A valine near the N terminus of the target, a Roadblock/LAMTOR2 domain-containing protein from the Terrabacteria group, sits where two parts of a 94-residue minibinder meet. The binder's third strand pairs with its backbone, while the binder's first helix rests against it and runs past several acidic target residues.

Target sequence: MQTVDTATAGGLRGILDGLLRIDGVTAAMVVGRDGFVIEAVSADGIDGDSVGAIAASSLGTSEEMGTELHLGQLGSVLIEFDQGPVAVSPAGPDAVLAVVGNQNVNLGRLRIEMRKIRTAVANQL

Starting binder sequence: GKKVYVNISYRDADSKSKKEKRRLRRVASLFRIQIRRNAGKLPYEKKSKNTYSAELEIKTDGESFVFVITKDAKKGTYSATSKNPDVDADLRVQ

Modelled complex:
Amino acid sequence: MQTVDTATAGGLRGILDGLLRIDGVTAAMVVGRDGFVIEAVSADGIDGDSVGAIAASSLGTSEEMGTELHLGQLGSVLIEFDQGPVAVSPAGPDAVLAVVGNQNVNLGRLRIEMRKIRTAVANQL
Amino acid sequence: GKKVYVNISYRDADSKSKKEKRRLRRVASLFRIQIRRNAGKLPYEKKSKNTYSAELEIKTDGESFVFVITKDAKKGTYSATSKNPDVDADLRVQ
């Protein structure tokens, strides 16, 4: 029997909880490329289902733009709103990592931390 | 990559809460990913002349969903059933 368990501290939830410890991060989620949220954590109890689907679609569109422009593999997408950013990156071929921050988040640190963990996310799937 | 079609649903969805339905959608997404990445690598056991099967368990928040993946070695096709009596599973790989 092969078993996949996402709720352990060493699984997806543990990885996402680590992102919440970054000052200014308010939510983090892993979303299937089909638009369904696989795992989500938030500081404020925000339901990530609809946000996750939008994030996955946005990443797909951004990947298409890179293909049309011959720019290679997409690294990440950073969307800056008045009240904070949303950062989205691939997590392997089947998933998307999305992180929501407030006005206090350090964008440079966020980018570095997401880069460190996106392979770990892909490996937990 | 092969195209993977998955439909996983409760037999009586009207008897299930929103939380239960959301959990099953998460299970379906994970199932699809596991089939895309690992269908050929599952621990298959021979069940008949051309038929091999393996079990795949997906656990989320302490709830366990177990699927039987069947490989038809002659046709090169895959199918799935659920061991959870209230869950239906349908798998097609192209």
């Amino acid at each position: 029997m092969q078993t996949v368990d996402t709720a352990t501290a060493g699984g997806l939830r543990g990885i996402l909880d680590g992102l919440l410890r970054i000052d200014g991060v308010t939510a983090a989620m892993v979303v299937g490329r089909d638009g369904f949220v696989i795992e989500a954590v938030s500081a404020d109890g925000i339901d990530g289902d609809s946000v996750g689907a939008i994030a996955a679609s946005s990443l797909g569109t951004s990947e298409e733009m890179g293909t049309e422009l011959h720019l290679g593999q997409l690294g990440s997408v950073l969307i800056e709103f008045d009240q904070g950013p949303v950062a989205v990156s691939p997590a392997g071929p089947d998933a998307v990592l999305a992180v929501v921050g407030n006005q206090n988040v350090n964008l440079g640190r966020l980018r570095i931390e997401m880069r460190k963990i996106r392979t770990a996310v892909a490996n937990q799937l | 990559g092969k195209k993977v079609y998955v439909n996983i649903s409760y037999r009586d969805a009207d008897s299930k809460s929103k939380k239960e339905k959301r959990r099953l959608r998460r299970v379906a997404s994970l199932f699809r990913i596991q089939i895309r990445r690992n269908a050929g690598k599952l621990p298959y056991e021979k069940k008949s002349k051309n038929t091999y099967s393996a079990e795949l368990e997906i656990k989320t928040d302490g709830e366990s969903f177990v699927f039987v993946i069947t490989k038809d070695a002659k046709k090169g096709t895959y199918s799935a059933t659920s061991k959870n009596p209230d869950v239906d599973a349908d798998l097609r790989v192209q």

All structures and binding outcomes here are computed, and none has been checked by experiment. Each mutant is built on, and compared with, the working design, meaning the best one so far. Residues belong to the binder unless marked as the target's.

## R26A/Q34V/I58W/K59I

Should you expect R26A/Q34V/I58W/K59I to boost binding? No, expect about the same, so the starting design stays. In the helix, A26 gives up a salt bridge to target E39, and V34 a hydrogen bond to the backbone of target L125. On the strand, W58 packs against target V4, and both W58 and the I59 backbone gain hydrogen bonds to target T6. The gains may offset the losses.

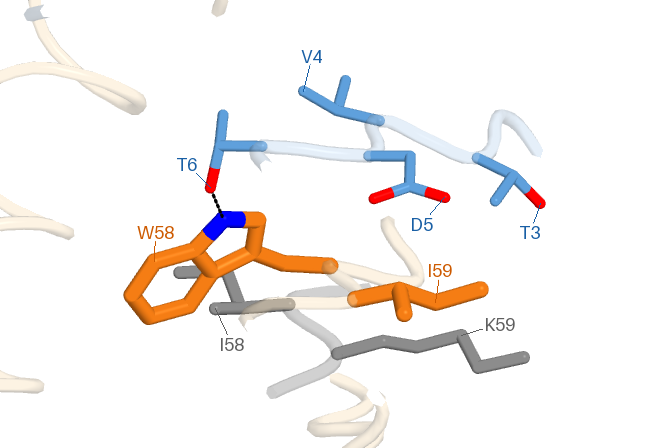
K59I and I58W beside target T3, V4, D5 and T6, with old side chains gray, new ones orange and target residues blue. These views use one predicted model apiece and draw its polar contacts as dashes; the discussion ignores those that don't recur across predictions.

## R26L/R37H/P43L/E57D

Is predicted binding stronger or weaker with R26L/R37H/P43L/E57D? Much weaker, with no reliable placement on the target. R26 had paired with target E39, R37 had bonded to the backbone of target A122 and L125, and P43 and E57 had touched target M1. Shorter side chains may fail to reach these partners, though no single mutation can be blamed.

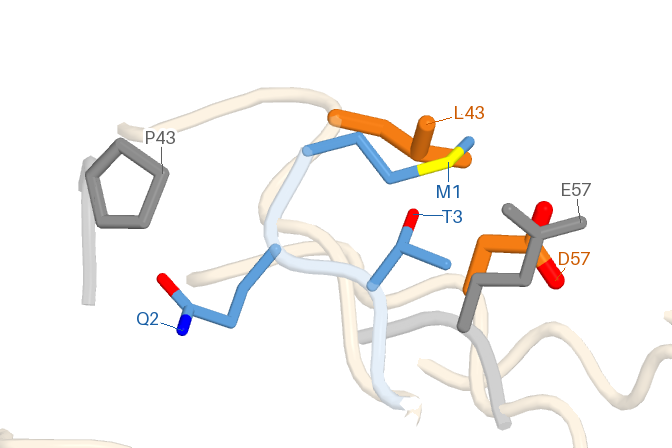
E57D and P43L overlaid on the earlier pose, near target M1, Q2 and T3.

## L42K/E55L/E57Q

Is L42K/E55L/E57Q a poorer binder than the working design? Yes, it is predicted to be poorer, and its docking is uncertain. All three original residues lay along the target's first strand: L42 against target Q2, E55 against target M1, and E57 against target M1 and T3. Which replacement matters is unclear.

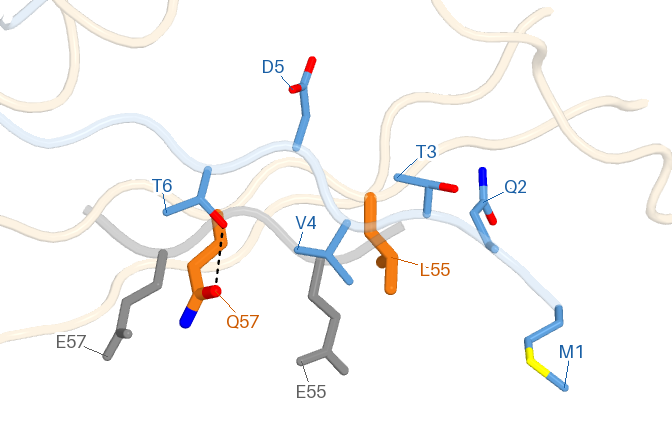
E57Q and E55L alongside target M1 through T6.

## R22Q/I33T/E55R

Would you expect R22Q/I33T/E55R to improve binding? No, expect a decline. No dependable complex emerges, but glutamine cannot keep the salt bridges from R22 to target D47 and D49, and threonine offers less nonpolar surface than I33 laid against target D94 and L125. Either could contribute, as could the charge reversal at 55.

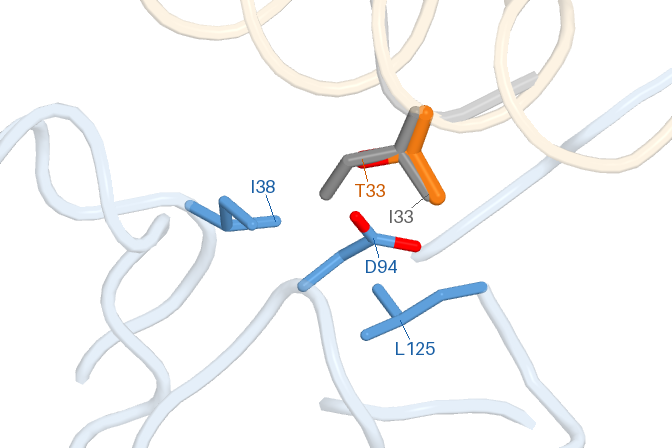
I33T overlaid on the earlier pose, near target I38, D94 and L125.

## R25N/I33L/L56F/E57D

Pick the word for R25N/I33L/L56F/E57D: stronger or weaker? Weaker, says the prediction, which leaves the binder's position unsettled. R25 had leaned on target F36, I33 on target D94 and L125, and L56 and E57 on the target's first residues. Three of these swaps keep the general chemistry, so shape and reach may matter.

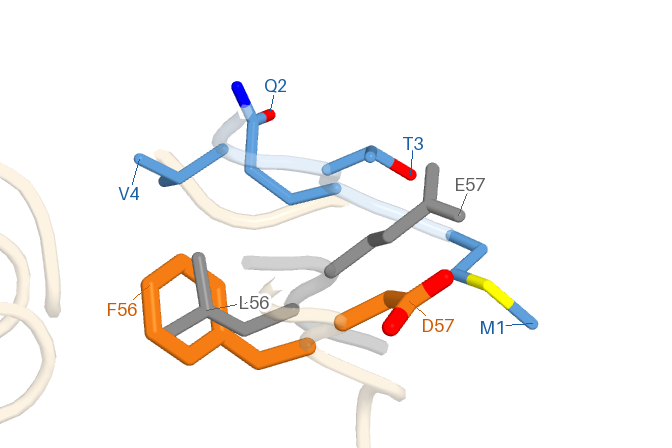
E57D and L56F beside target M1 through V4.

## Y10F/E55K/E57Q

Does Y10F/E55K/E57Q make a poorer binder? No, a better one is predicted, and it becomes the working design. K55 and Q57 keep the backbone pairing with target Q2 and V4, while F10 has no lasting target contact. Elsewhere, Q34 gains a hydrogen bond to target T6 and R37 a salt bridge to target D94, though D61 loses its bridge to target R13. Shedding two negative charges plausibly suits this acidic site.

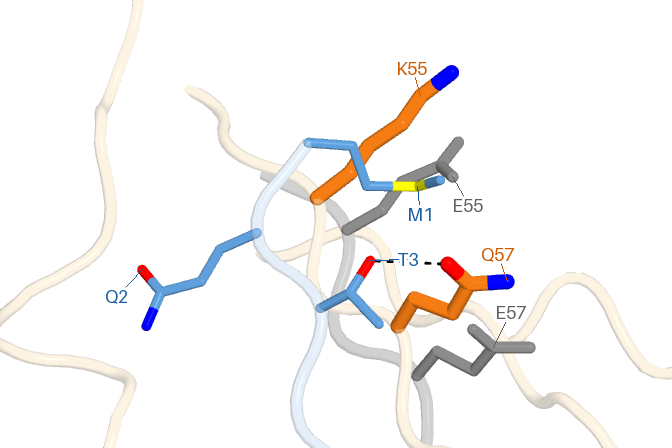
E57Q and E55K near target M1, Q2 and T3, with the old binder overlaid on the new pose.

## R22W/R26K/S29V

Is a boost in binding likely from R22W/R26K/S29V? No, expect a steep decline, with no trustworthy docking. Tryptophan cannot replace the salt bridge from R22 to target D49, and valine lacks the hydroxyl that S29 offered target D34. Lysine may also miss the bond from R26 to the backbone of target I38.

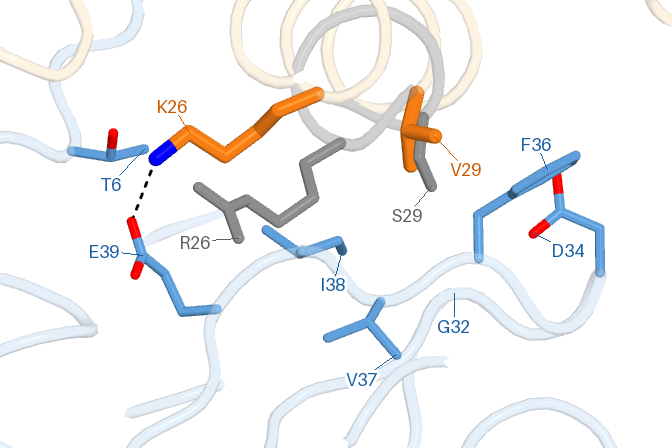
R26K and S29V with target residues including D34, I38 and E39.

## R22L/L42V/L56I/I58V

Does R22L/L42V/L56I/I58V strengthen or weaken predicted binding? It weakens it greatly, leaving the complex unresolved. L22 cannot pair with target D49 as arginine did. The other mutations shrink or reshape side chains that covered target Q2, V4 and T6, which may loosen packing along the strand.

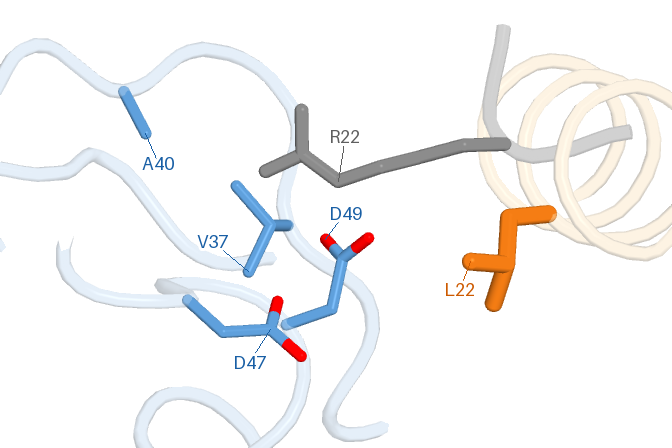
R22L near target V37, A40, D47 and D49.

## K55E/D61G/K83E

Is K55E/D61G/K83E the poorer binder in its comparison? Yes, it is predicted to be far poorer, and no convincing pose forms. K55 had rested on target M1 and D61 on target T8 and A9, while K83 had no regular partner. Two lysine-to-glutamate swaps may repel the acidic surface, and glycine may slacken the loop.

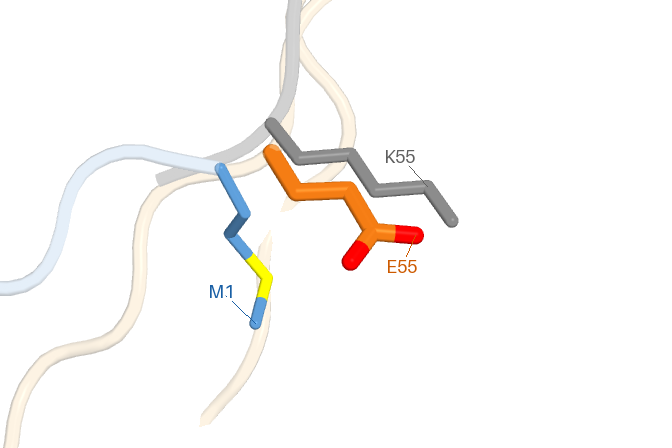
K55E overlaid on the earlier pose, beside target M1.

## R26V/Q34Y/P43L/T60F

Should R26V/Q34Y/P43L/T60F help binding? No, expect a large drop, with the binder's placement in doubt. Q34 had fitted against target V4 and T6, and T60 against target T6 and the backbone of target A7. Aromatic rings may crowd that shared space, while V26 lacks the reach of arginine toward target I38.

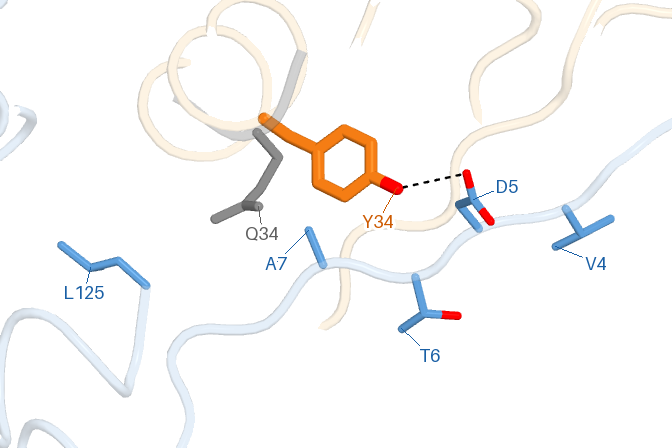
Q34Y among target V4, D5, T6, A7 and L125.

## F31L/Q34K/K59R

Which describes predicted binding for F31L/Q34K/K59R, stronger or weaker? Much stronger, and all three mutations are carried forward. K34 still lies against target V4 and T6, but its hydrogen bond goes to the backbone of target L125 instead of target T6. R59 keeps the strand pairing and adds a salt bridge to target D5. Both are plausible contributors, although L31, without a steady target contact, could act through the fold.

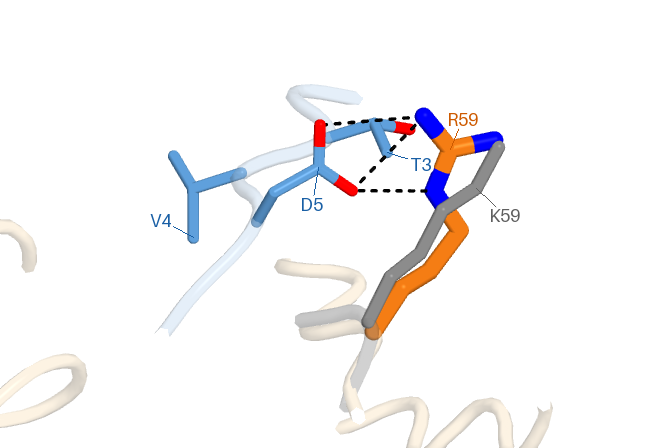
K59R beside target T3, V4 and D5.

## L56I/D61Y/V66R

Does L56I/D61Y/V66R bind less well than the working design? Yes, far less well in the model. I56 still touches target V4, but Y61 trades packing against target T8 and a hydrogen bond to the backbone of target A9 for contact with target A7. R66 only grazes target M1, where valine had packed. Both ends of the paired strand seem less secure.

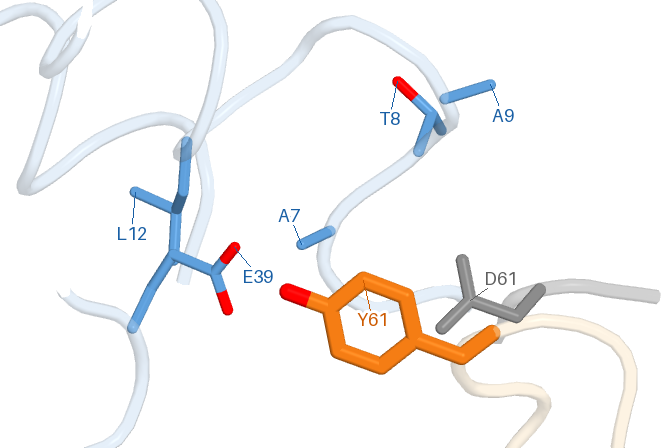
D61Y near target A7, T8, A9, L12 and E39.

## R26Y/I33L/N38Y/K55L

Can you expect a gain from R26Y/I33L/N38Y/K55L? No, expect binding to fall sharply. Y26 packs against target A9, I38 and E39 but forfeits the salt bridge, and Y38 exchanges a hydrogen bond to target Q2 for contact with target V4. L33 adds contact with target I38, and L55 preserves the pairing. The new packing apparently cannot make up for lost polar contacts and positive charge.

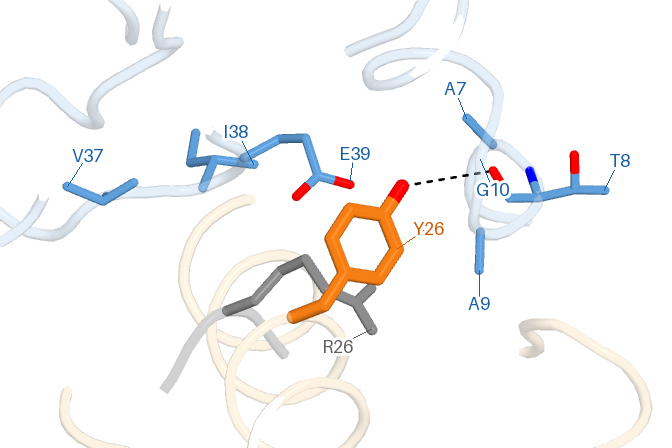
R26Y with target residues including A9, I38 and E39.

## R22K/R37Q/G40L/T51I

Stronger or weaker: where does R22K/R37Q/G40L/T51I take predicted binding? Stronger, and this mutant becomes the working design. The contacts do not explain why. K22 loses the salt bridge to target D49, and Q37 makes only a hydrogen bond to target D94, where arginine had formed a salt bridge and also reached target L125. Neither L40 nor I51 consistently meets the target.

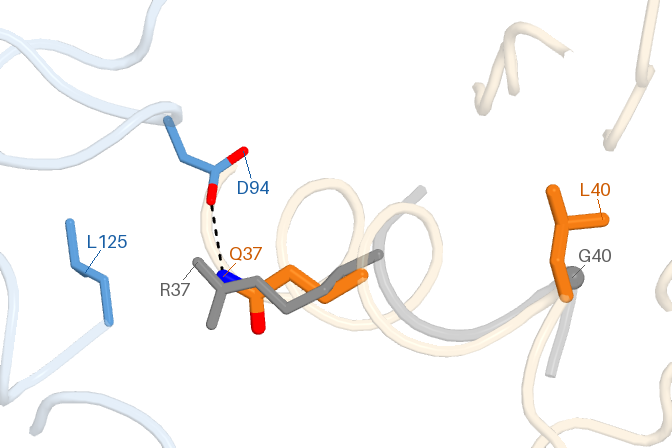
R37Q and G40L with target D94 and L125.

## S29E/R32Q/Q57F

Is S29E/R32Q/Q57F a poorer binder of the target? Yes, a far poorer one is predicted. Target D34 loses a hydrogen bond from S29 and a salt bridge from R32, and now faces the negative E29, which probably repels it. F57 keeps the backbone pairing but loses the hydrogen bond to target T3 and the packing against target M1.

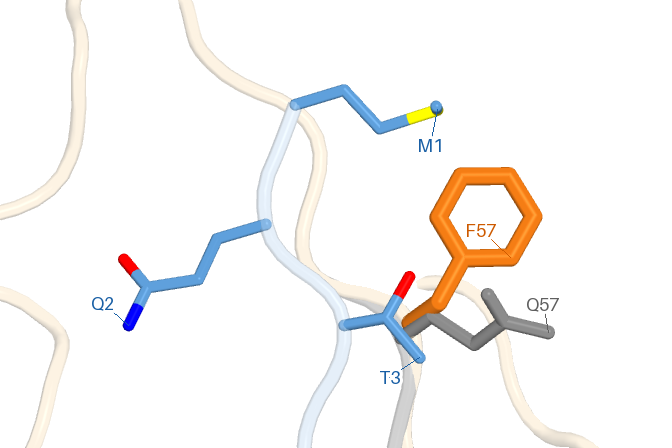
Q57F beside target M1, Q2 and T3.

## L30P/I33D/Q57V

Should you expect tighter binding from L30P/I33D/Q57V? No, expect a severe loss, with no credible bound arrangement. L30 had nestled against target T6, A7 and I38, and proline is likely to distort its helix. D33 puts a negative charge where isoleucine met target D94, and V57 cannot make glutamine's side-chain bond to target T3.

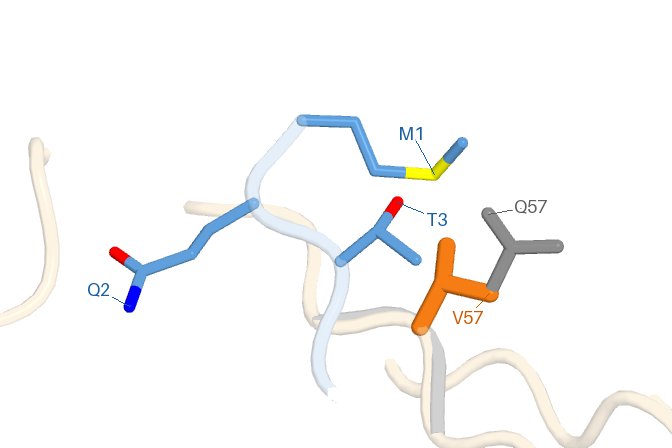
Q57V overlaid on the earlier pose, near target M1, Q2 and T3.

## R25K/I33N/Q37I/L56F

Would you call R25K/I33N/Q37I/L56F stronger or weaker? Computed binding is much weaker, and the docking is unreliable. I33 and Q37 had given target D94 a packing surface and a hydrogen bond, and reversing their polarity may spoil both. The other mutations alter the partner of target D49 and add bulk beside target Q2 and V4.

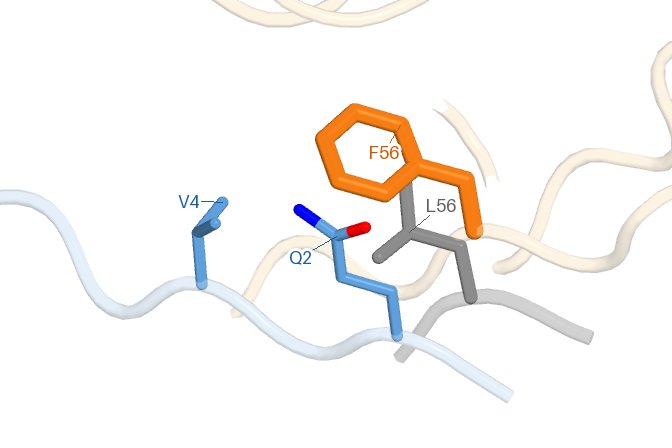
L56F beside target Q2 and V4.

## R36K/R59Y/D61S

Does R36K/R59Y/D61S bind more poorly than the working design? Yes, much more poorly, by prediction. K36 gains a salt bridge to target D94, which arginine had hardly reached. However, Y59 loses the bridge to target D5 despite intact backbone pairing, and S61 lets go of target T8 and A9. Those losses probably outweigh the gain.

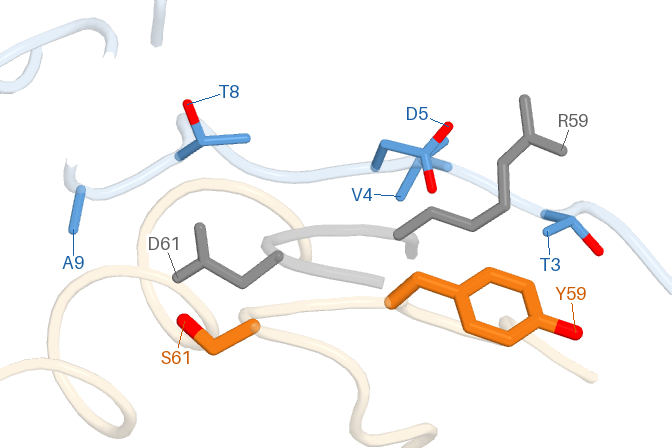
R59Y and D61S with target T3, V4, D5, T8 and A9.

## What the target wants

The best design overall carries Y10F/R22K/F31L/Q34K/R37Q/G40L/T51I/E55K/E57Q/K59R. Its interface is modelled with confidence, and it is predicted to bind far better than the start.

Final binder sequence: GKKVYVNISFRDADSKSKKEKKRLRRVASLLRIKIRQNALKLPYEKKSKNIYSAKLQIRTDGESFVFVITKDAKKGTYSATSKNPDVDADLRVQ

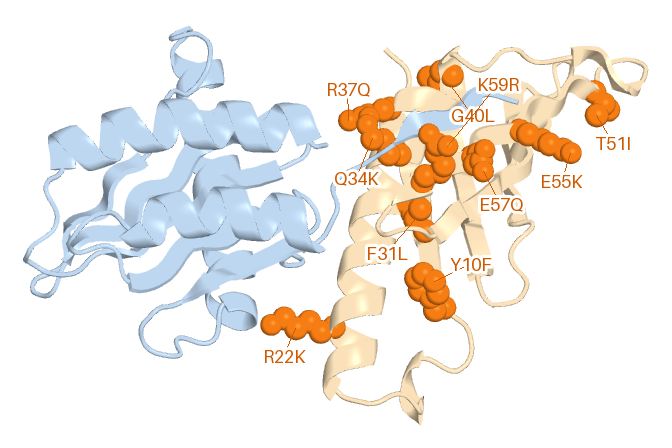
The final complex, with the target pale blue, the binder pale orange and side chains that differ from the start as orange spheres.

The predictions favor a strand whose backbone, at positions 55, 57 and 59, pairs with target Q2, V4 and T6. Its preferred side chains are lysine at 55 against target M1, glutamine at 57 bonding to target T3, and arginine at 59 for target D5. Aliphatic L56 and I58 cover target V4, while T60 and D61 hold the backbone of the target loop that follows.

On the helix, they favor positive or hydrogen-bonding partners for the target's acids: R25 for target D49, R26 for target E39, S29 and R32 for target D34, and Q37 for target D94. L30 and I33 supply nonpolar packing, and K34 spans target V4, T6 and L125.

They disfavor acids near target D34 or D94, proline in the helix, and aromatic rings in place of polar contacts. Every mutant that replaces I33, L56 or D61 also fares worse. Because the mutations always come in groups, each of these single-position preferences remains an inference.